# Fitting a nanobody to the helices of a PIN domain

The surface this nanobody covers is mostly helical. Small and branched hydrophobic side chains share it with a phenylalanine, while polar residues and short loops lie around them. It belongs to a PIN domain-containing protein from Gammaproteobacteria.

The target sequence: MIHFDTNALIALPHWARAGHPLVKRVVQGEAAAVCAAVWYEYLLGPLADGESELAHAFLSGRVEPMLEEDAVLGAELFNAAGRRRTLRTDALIAAAAIRAGADFVTLNVTDFQPFVVHGLRLVPASLA

The starting nanobody: EVQLVESGGGLVQAGGSLRLSCVASGIDDLPVFMAWYRQPPGNERDWVATIFGDYTDYADSVKGRFTVSRDNAKNTLYLQMNSLEPEDTATYYCWDSLSNIWGQGTLVTVSS

Here is the predicted structure of the unmutated complex.
């Protein structure tokens, strides 16, 4: 299972054209998903025609709901990381990825690094 | 509802060729992410080939021998199978990522 952050999902058309290793994992049958917060952030951006359909198909429609336990863990992650305002949404996204037991893909590794000690499995920078 | 119907299977001698077709109905356009899988007799379903937009990828065992392609005007996905070997004997299935549905399958038997 691979969970994608918003910026990784935005990169998907470029990654697909390049045959990126993470695209290869998914097209060969590994499950890909996002949490609903990521999907919301993705849809807020300017998207070319067909871009959201491509991303949705890549995920096999796996847009996971946010749960009460994500809020609890997300708050714990946020507080443990020093309550930095810029991490409010990232902490929730990390909580959902941890609950899914997923490898987590982001282009902003620095913002998610504080959550690794709490169970977030970041994809190695060499692959992102 | 989206329905997938595979065809083109049959009995073929080793070294021969077949072209499989998967016709999608119940949709206006062929889905952007589709794949071929196969299930050898008594075994699990194995990934064969994927088309995702303009990107294609193949299992190592079929690379160079099989080609996945699409004809959007006919809502049809193809699998061209060349240099067939007895280990290619399987029921071949078409798959669509969004509906997560499979066709009924088409049997390919490769004799030595």
């Amino acid at each position: 299972m691979i969970h994608f952050d918003t910026n990784a999902l935005i990169a998907l058309p470029h990654w697909a054209r390049a045959g990126h290793p993470l695209v290869k994992r998914v097209v060969q049958g590994e499950a890909a998903a996002v949490c609903a917060a990521v999907w919301y952030e993705y849809l807020l951006g300017p998207l070319a025609d067909g871009e959201s359909e491509l991303a949705h198909a890549f995920l096999s429609g796996r847009v996971e709901p946010m749960l009460e336990e994500d809020a609890v863990l997300g708050a714990e992650l946020f507080n443990a990381a020093g309550r930095r305002r810029t991490l409010r949404t990232d902490a929730l996204i990390a909580a959902a990825a941890i609950r899914a037991g997923a490898d987590f893909v982001t282009l902003n590794v620095t913002d998610f690094q504080p959550f690794v000690v709490h169970g977030l499995r970041l994809v190695p920078a060499s692959l992102a | 509802e989206v329905q997938l119907v595979e065809s083109g299977g049959g009995l073929v001698q080793a070294g021969g060729s077949l072209r499989l077709s998967c016709v999608a109905s119940g949709i206006d356009d062929l889905p952007v992410f589709m794949a071929w899988y196969r299930q050898p007799p008594g075994n699990e379903r194995d990934w064969v080939a994927t088309i995702f937009g303009d990107y294609t990828d193949y299992a190592d065992s079929v690379k160079g021998r099989f080609t996945v392609s699409r004809d959007n005007a006919k809502n049809t996905l193809y699998l061209q199978m060349n240099s067939l070997e007895p280990e290619d004997t399987a029921t071949y299935y078409c798959w669509d990522s969004l509906s997560n549905i499979w066709g009924q399958g088409t049997l390919v038997t490769v004799s030595s």

Numbering runs sequentially along each chain, without an antibody scheme. All structures and binding effects here come from computer modelling, and none is measured.

At the start, the binder's F33 in CDR1 and F52 in CDR2 both rest against target V27 and F58. Binder W47 and T50 hydrogen-bond to the backbone of target V27, and CDR3 lies beside target A57. Each candidate is built from, and compared with, the best design so far, called the parent sequence.

## The patch around target V27 and F58

The first candidate changes F to K at position 33 and L to K at position 98. This variant is one to drop, predicted to bind far worse. In the parent, F33 lies against target V27, A57 and F58, and L98 against target H56 and A57. The candidate has no reliable pose. Burying a charge among hydrophobic groups is usually costly, though either lysine could be responsible.

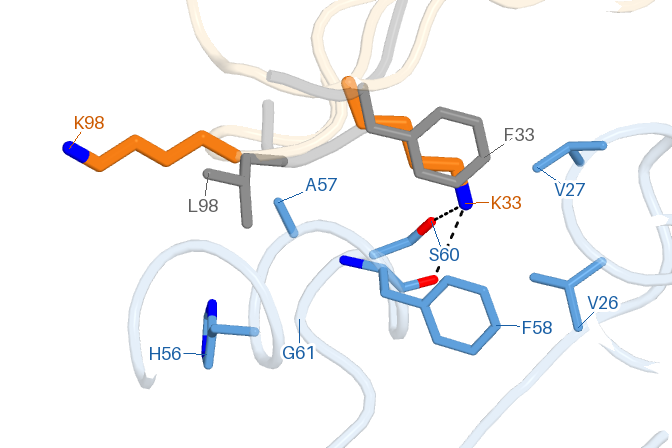
F to K at 33 and L to K at 98 near target V27, H56, A57 and F58, with old side chains gray, new ones orange and target residues blue. Only one of the repeated predictions is pictured each time, with dashes for its possible hydrogen bonds; the text counts only contacts that most of the models share.

With V to L at position 32, F to I at 52 and D to S at 57, the binder is expected to grip the target much less tightly. No clear pose emerges. The parent's V32 touches target L54, F52 spans target L12, A16, V27, L54 and F58, and D57 hydrogen-bonds to target Q28. All are disturbed together, so the cause stays open.

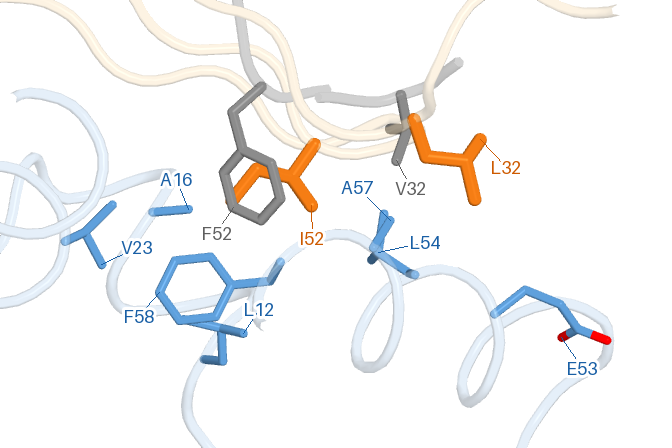
F to I at 52 and V to L at 32, with target L12, A16, L54 and F58.

F to L at position 52, Y to F at 55 and L to K at 98: a better binder, by prediction. L52 gives up target L12 and A16 but keeps V27, L54 and F58. F55 retains the tyrosine's contacts with target G19, V23 and V27 and adds A16, perhaps because a ring without a hydroxyl settles more easily there. K98 makes no lasting contact, so leucine's packing appears dispensable. No single change can take the credit, and all three enter the parent sequence.

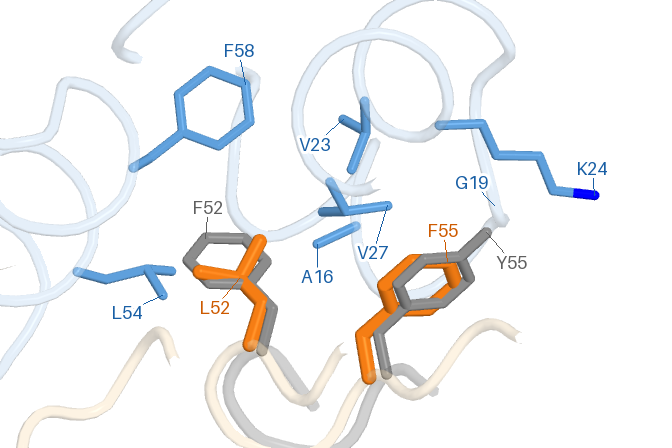
Y to F at 55 and F to L at 52, with target A16, V23, V27, L54 and F58.

Next come P to S at position 31 and F to K at 55, and the computed result is a large loss of binding relative to the parent sequence. The model cannot place this binder with confidence. P31 has no regular target contact, though it may stiffen CDR1, while lysine at 55 probably suits target A16, V23 and V27 poorly.

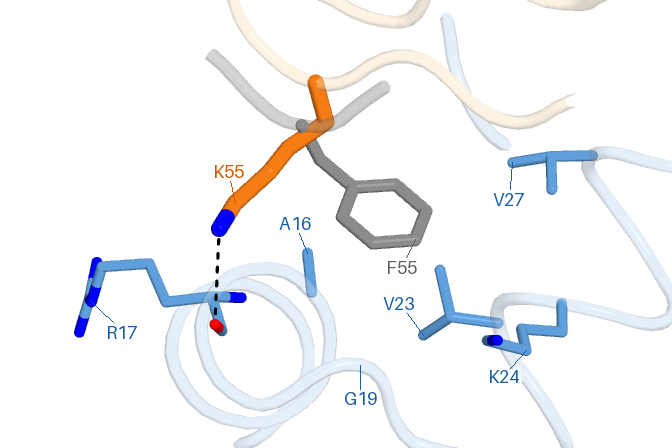
F to K at 55, with target A16, G19, V23 and V27.

For predicted binding, F to Y at position 33 alone is very harmful. The parent's F33 now nestles among target V26, V27, A57 and F58, and one added hydroxyl leaves no dependable pose. The site probably lacks either room or a hydrogen-bond partner for that oxygen.

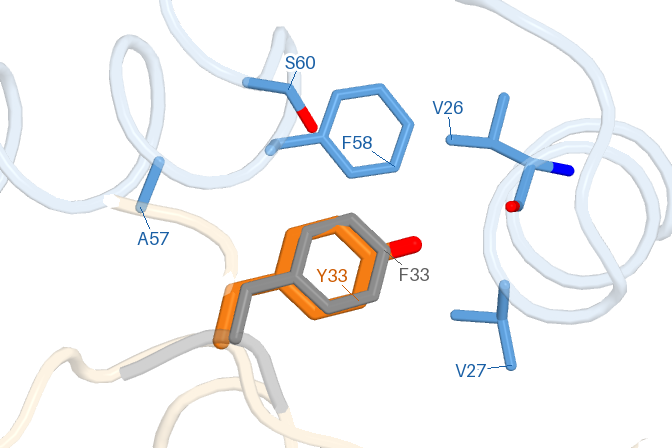
F to Y at 33, with target V26, V27, A57 and F58.

The variant with F to L at position 33, L to Q at 52 and D to G at 57 is a discard, modelled as binding far worse. Its placement is uncertain. It removes a ring and adds a polar amide beside target V27 and F58, and also takes away the side chain that bonds to target Q28.

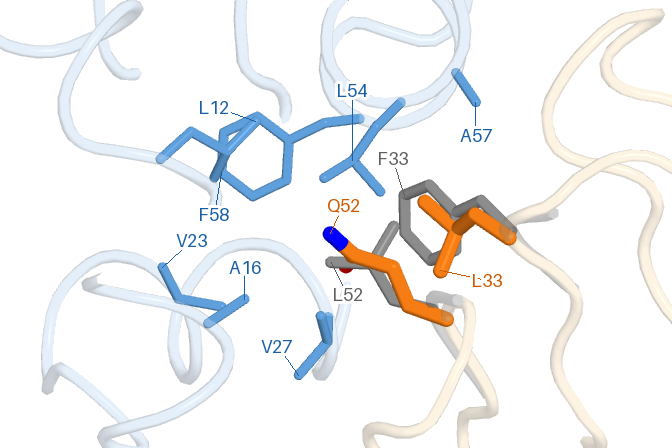
F to L at 33 and L to Q at 52, overlaid on the parent's pose near target V27, L54 and F58.

## The edge at target A57 and S60

Carrying L to P at position 52, G to N at 53 and S to N at 97, the binder has a much weaker predicted grip. No convincing pose is found. In the parent, G53 grazes target L54, while S97 in CDR3 hydrogen-bonds to the backbone of target A57 and rests on S60. Asparagine may not reproduce that fit, and proline could distort CDR2.

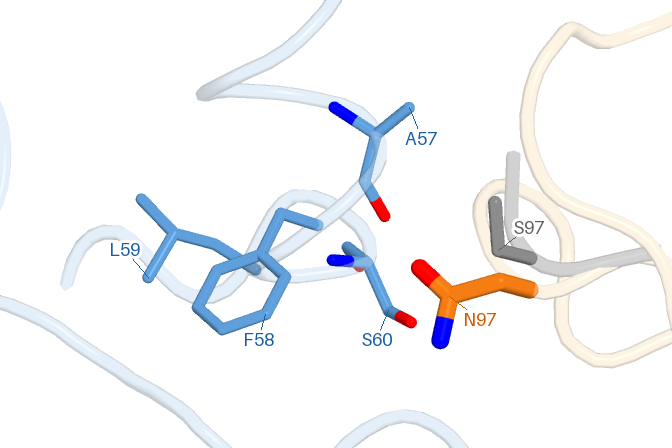
S to N at 97, overlaid on the parent's pose beside target A57 and S60.

V to S at position 32 and S to E at 97: a far worse binder in the model. The pose is again unresolved. Serine offers target L54 less hydrophobic surface than valine does, and glutamate cannot donate the hydrogen bond that a backbone carbonyl at target A57 would need. Either could matter.

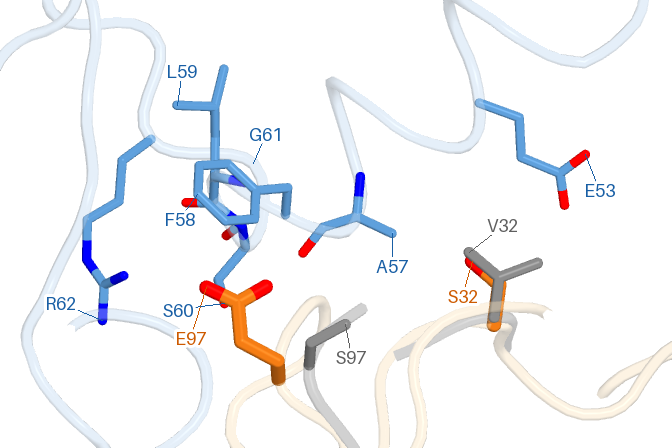
S to E at 97 and V to S at 32, overlaid on the parent's pose near target E53, A57 and S60.

When S to A at position 97 is examined by itself, the result is a large predicted loss against the parent sequence. The hydrogen bond to target A57 disappears, and alanine only brushes target S60. Elsewhere, binder V32 leaves target L54, and binder D57 gains a salt bridge to target K24, which also brings that lysine close to the like charge of binder K63. In this parent, the serine seems to help hold the binder in position.

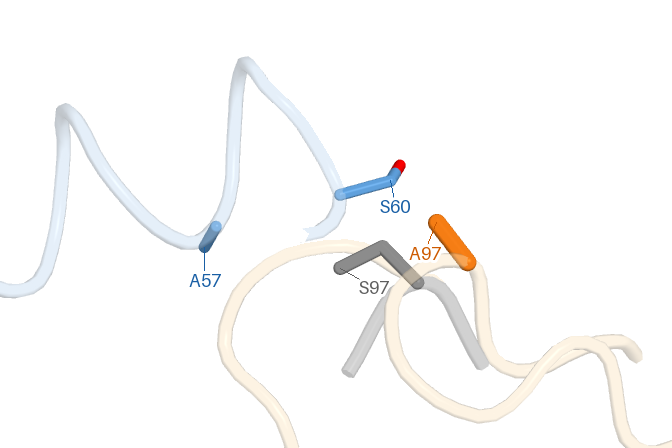
S to A at 97, with target A57 and S60.

## CDR2 and the stretch from target A16 to Q28

Combining T to L at position 50, L to W at 52 and F to T at 55 is expected to do great harm to binding. The model settles on no pose. Leucine lacks the hydroxyl of T50, which bonds to the target V27 backbone, tryptophan may crowd target L54 and F58, and threonine covers less surface than F55.

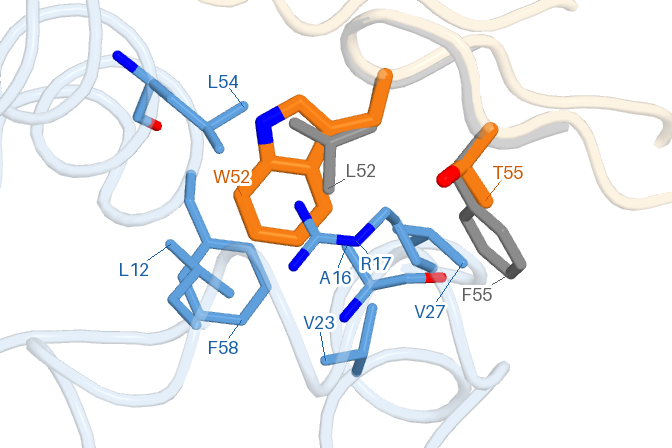
L to W at 52 and F to T at 55, overlaid on the parent's pose near target A16, V27, L54 and F58.

The variant with D to Y at position 57 is a keeper, predicted to bind far better. Aspartate offers a hydrogen bond to target Q28. Tyrosine instead lays its ring against target A16, V23 and V27 and hydrogen-bonds to the A16 backbone. Its neighbours adjust: binder F55 moves from target G19 and V23 toward R17, and binder L52 releases target V27. The gain plausibly comes from covering hydrophobic surface and satisfying a backbone group with the same side chain. Y57 joins the parent sequence.

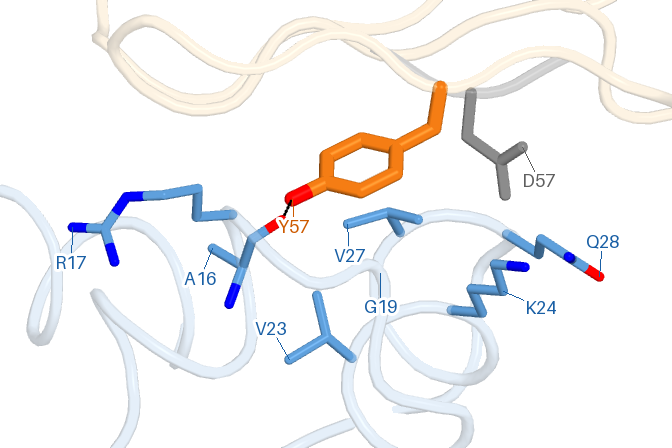
D to Y at 57, with target A16, V23, V27 and Q28.

With L to F at position 52, F to Y at 55 and S to G at 97, the modelled grip is much looser. F52 adds target L12 and A16 to its contacts with L54 and F58, and Y55 stays on target A16 and R17. G97 exchanges serine's bond to target A57 for one from its own backbone to target S60. These contacts do not explain so large a loss.

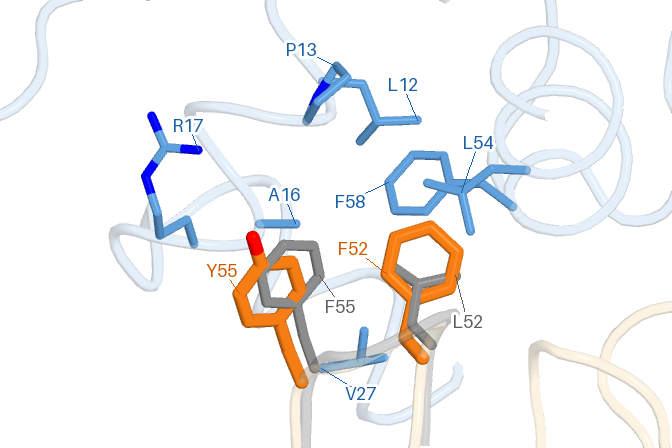
L to F at 52 and F to Y at 55, with target L12, A16, R17, L54 and F58.

## The helix carrying target L54

G to Y at position 53 and S to A at 97: a better predicted binder. Where glycine hardly reaches target L54, tyrosine lies across target E53, L54 and A57. A97 again loses the bond to target A57. Binder F33 also leaves A57, while F55 gains target L54 and framework Y37 hydrogen-bonds to the target Q28 backbone.

The new ring may make up for the lost serine bond, but Y53 is not tested alone, and the parent has acquired Y57 since alanine was last tried. Both changes pass into the parent sequence.

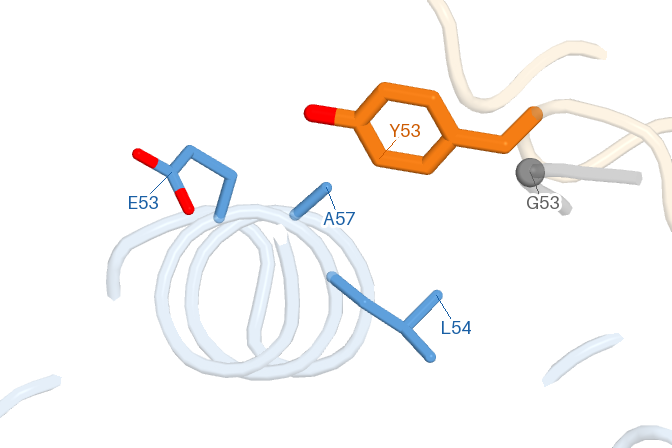
G to Y at 53, with target E53, L54 and A57.

For L to I at position 52, F to R at 55 and K to L at 98, the calculation gives a large loss of binding relative to the parent sequence. I52 merely skims target V27 and L54, where leucine sits against L54 and F58. R55 holds none of the ring's contacts, possibly repelled by target R17. L98 finds no stable partner, and binder F33 loses target V27. Thinner hydrophobic packing is a likely cause.

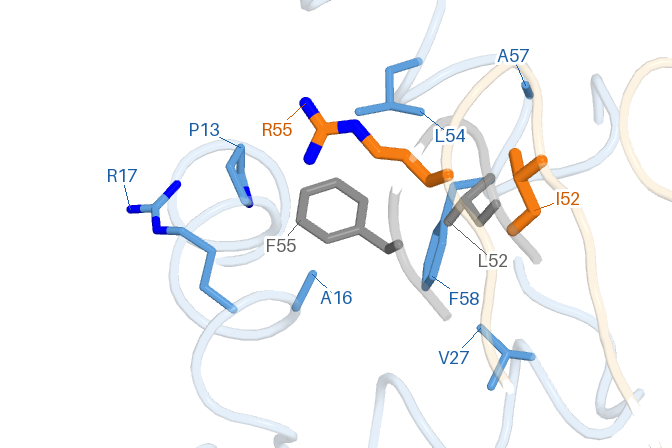
F to R at 55 and L to I at 52, with target A16, R17, V27, L54 and F58.

## The rings on either side of target V27

Together, F to M at position 33, T to F at 50 and Y to H at 57 are strongly detrimental to predicted binding. No trustworthy pose results. Each replaces a residue touching target V27: methionine lacks the flat ring, phenylalanine lacks threonine's hydroxyl, and histidine may be too short to reach the target A16 backbone.

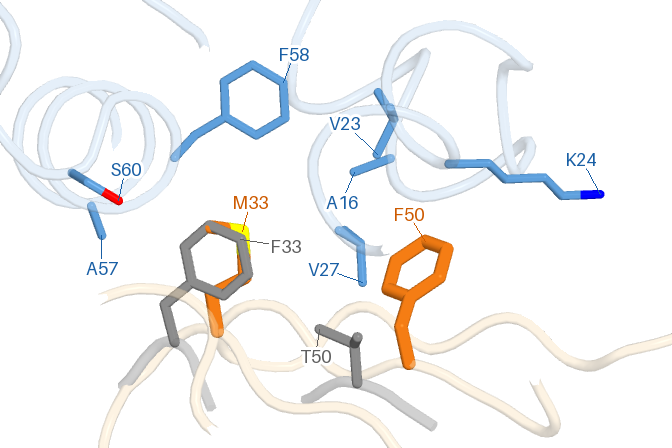
F to M at 33 and T to F at 50, with target V23, V27 and F58.

The variant with F to L at position 55 and Y to T at 57 is dropped, with far worse computed binding. The pose shifts. L55 moves from target A16, R17 and L54 to G19, V23 and K24, and T57 touches target V27 and Q28 without bonding to A16. Binder V32 and F33 pick up target L54, and F33 trades V26 for A57, but binder Y37 and W47 lose their bonds to the target backbone. The two rings together appear to fix the binder's orientation.

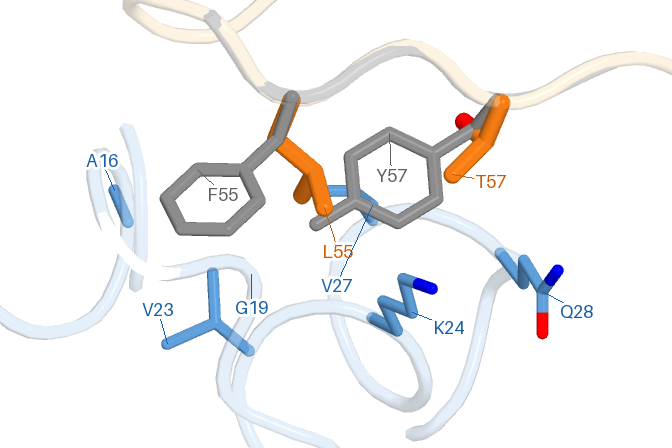
F to L at 55 and Y to T at 57 near target A16, V23, V27 and Q28, with the parent overlaid on the new pose.

With T to L at position 50, F to M at 55 and Y to V at 57, the binder is predicted to hold on far less tightly. Its pose cannot be pinned down. The new side chains are all hydrophobic, but none can hydrogen-bond to the backbone of target V27 or A16, which suggests that hydrophobicity alone is not enough.

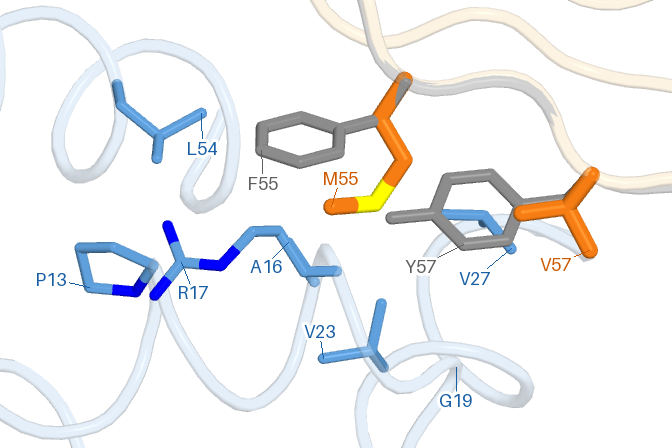
F to M at 55 and Y to V at 57, overlaid on the parent's pose near target A16, R17, V23 and V27.

Y to S at position 57: a much poorer binder, as modelled. This single change leaves no credible pose. Serine keeps a hydroxyl, but presumably needs the ring both to carry it to the target A16 backbone and to cover target V23 and V27.

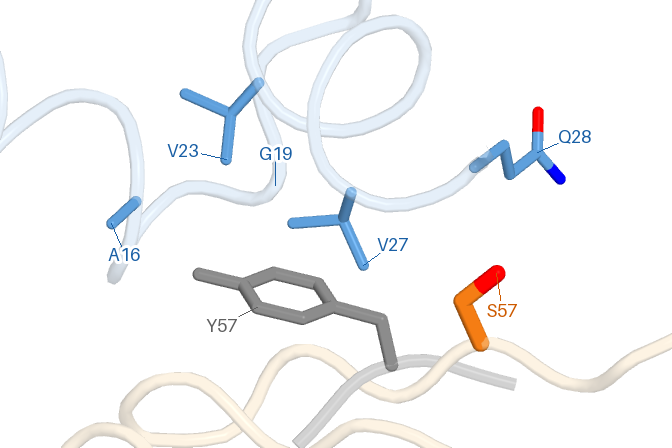
Y to S at 57, with target A16, V23 and V27.

With F to H at position 33, L to E at 52 and F to V at 55, expected binding falls far below that of the parent sequence. The model offers no firm placement. Histidine and glutamate bring polarity to the hydrophobic surface around target F58, and valine shortens the reach toward target A16 and R17. Their effects cannot be separated.

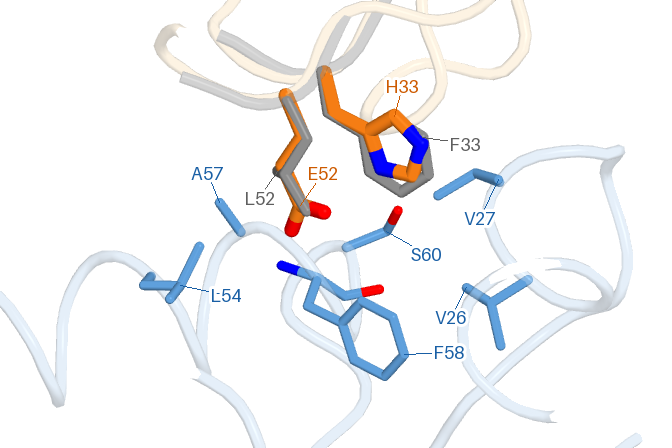
F to H at 33 and L to E at 52, overlaid on the parent's pose near target V26, V27, L54 and F58.

## What this surface wants

The best design overall is the candidate that adds Y53 and A97, carrying L52, F55, Y57 and K98 from earlier parents. It has a confidently modelled interface and is predicted to bind far better than the start.

Its sequence: EVQLVESGGGLVQAGGSLRLSCVASGIDDLPVFMAWYRQPPGNERDWVATILYDFTYYADSVKGRFTVSRDNAKNTLYLQMNSLEPEDTATYYCWDAKSNIWGQGTLVTVSS

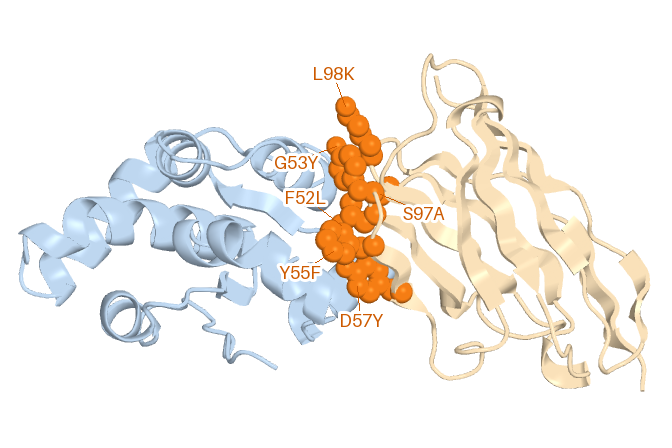
The whole final complex, with the target pale blue, the binder pale orange and side chains that differ from the start as orange spheres.

The predictions favor hydrophobic cover over target V27, L54 and F58, secured by hydrogen bonds to the target backbone. Single changes give the clearest support to two binder positions: phenylalanine at 33, against target V26, V27 and F58, and tyrosine at 57, covering target V23 and V27 while bonding to A16.

With evidence only from combined changes, they also favor leucine at binder position 52 against target L54 and F58, tyrosine at 53 along that same helix, and phenylalanine at 55 against target A16, R17 and L54. Binder Y37, W47 and T50 supply the bonds to the backbone of target Q28 and V27, although only T50 is varied here. CDR3 depends on context: position 98 tolerates lysine, and alanine at 97 succeeds only in a design that also has Y53 and Y57.

The predictions argue against adding a hydroxyl at position 33, shrinking the ring at 57, or replacing T50 with a larger hydrophobic residue. They also discourage charge at 33, 52 and 55, where every candidate that introduces one, always alongside other changes, fares far worse.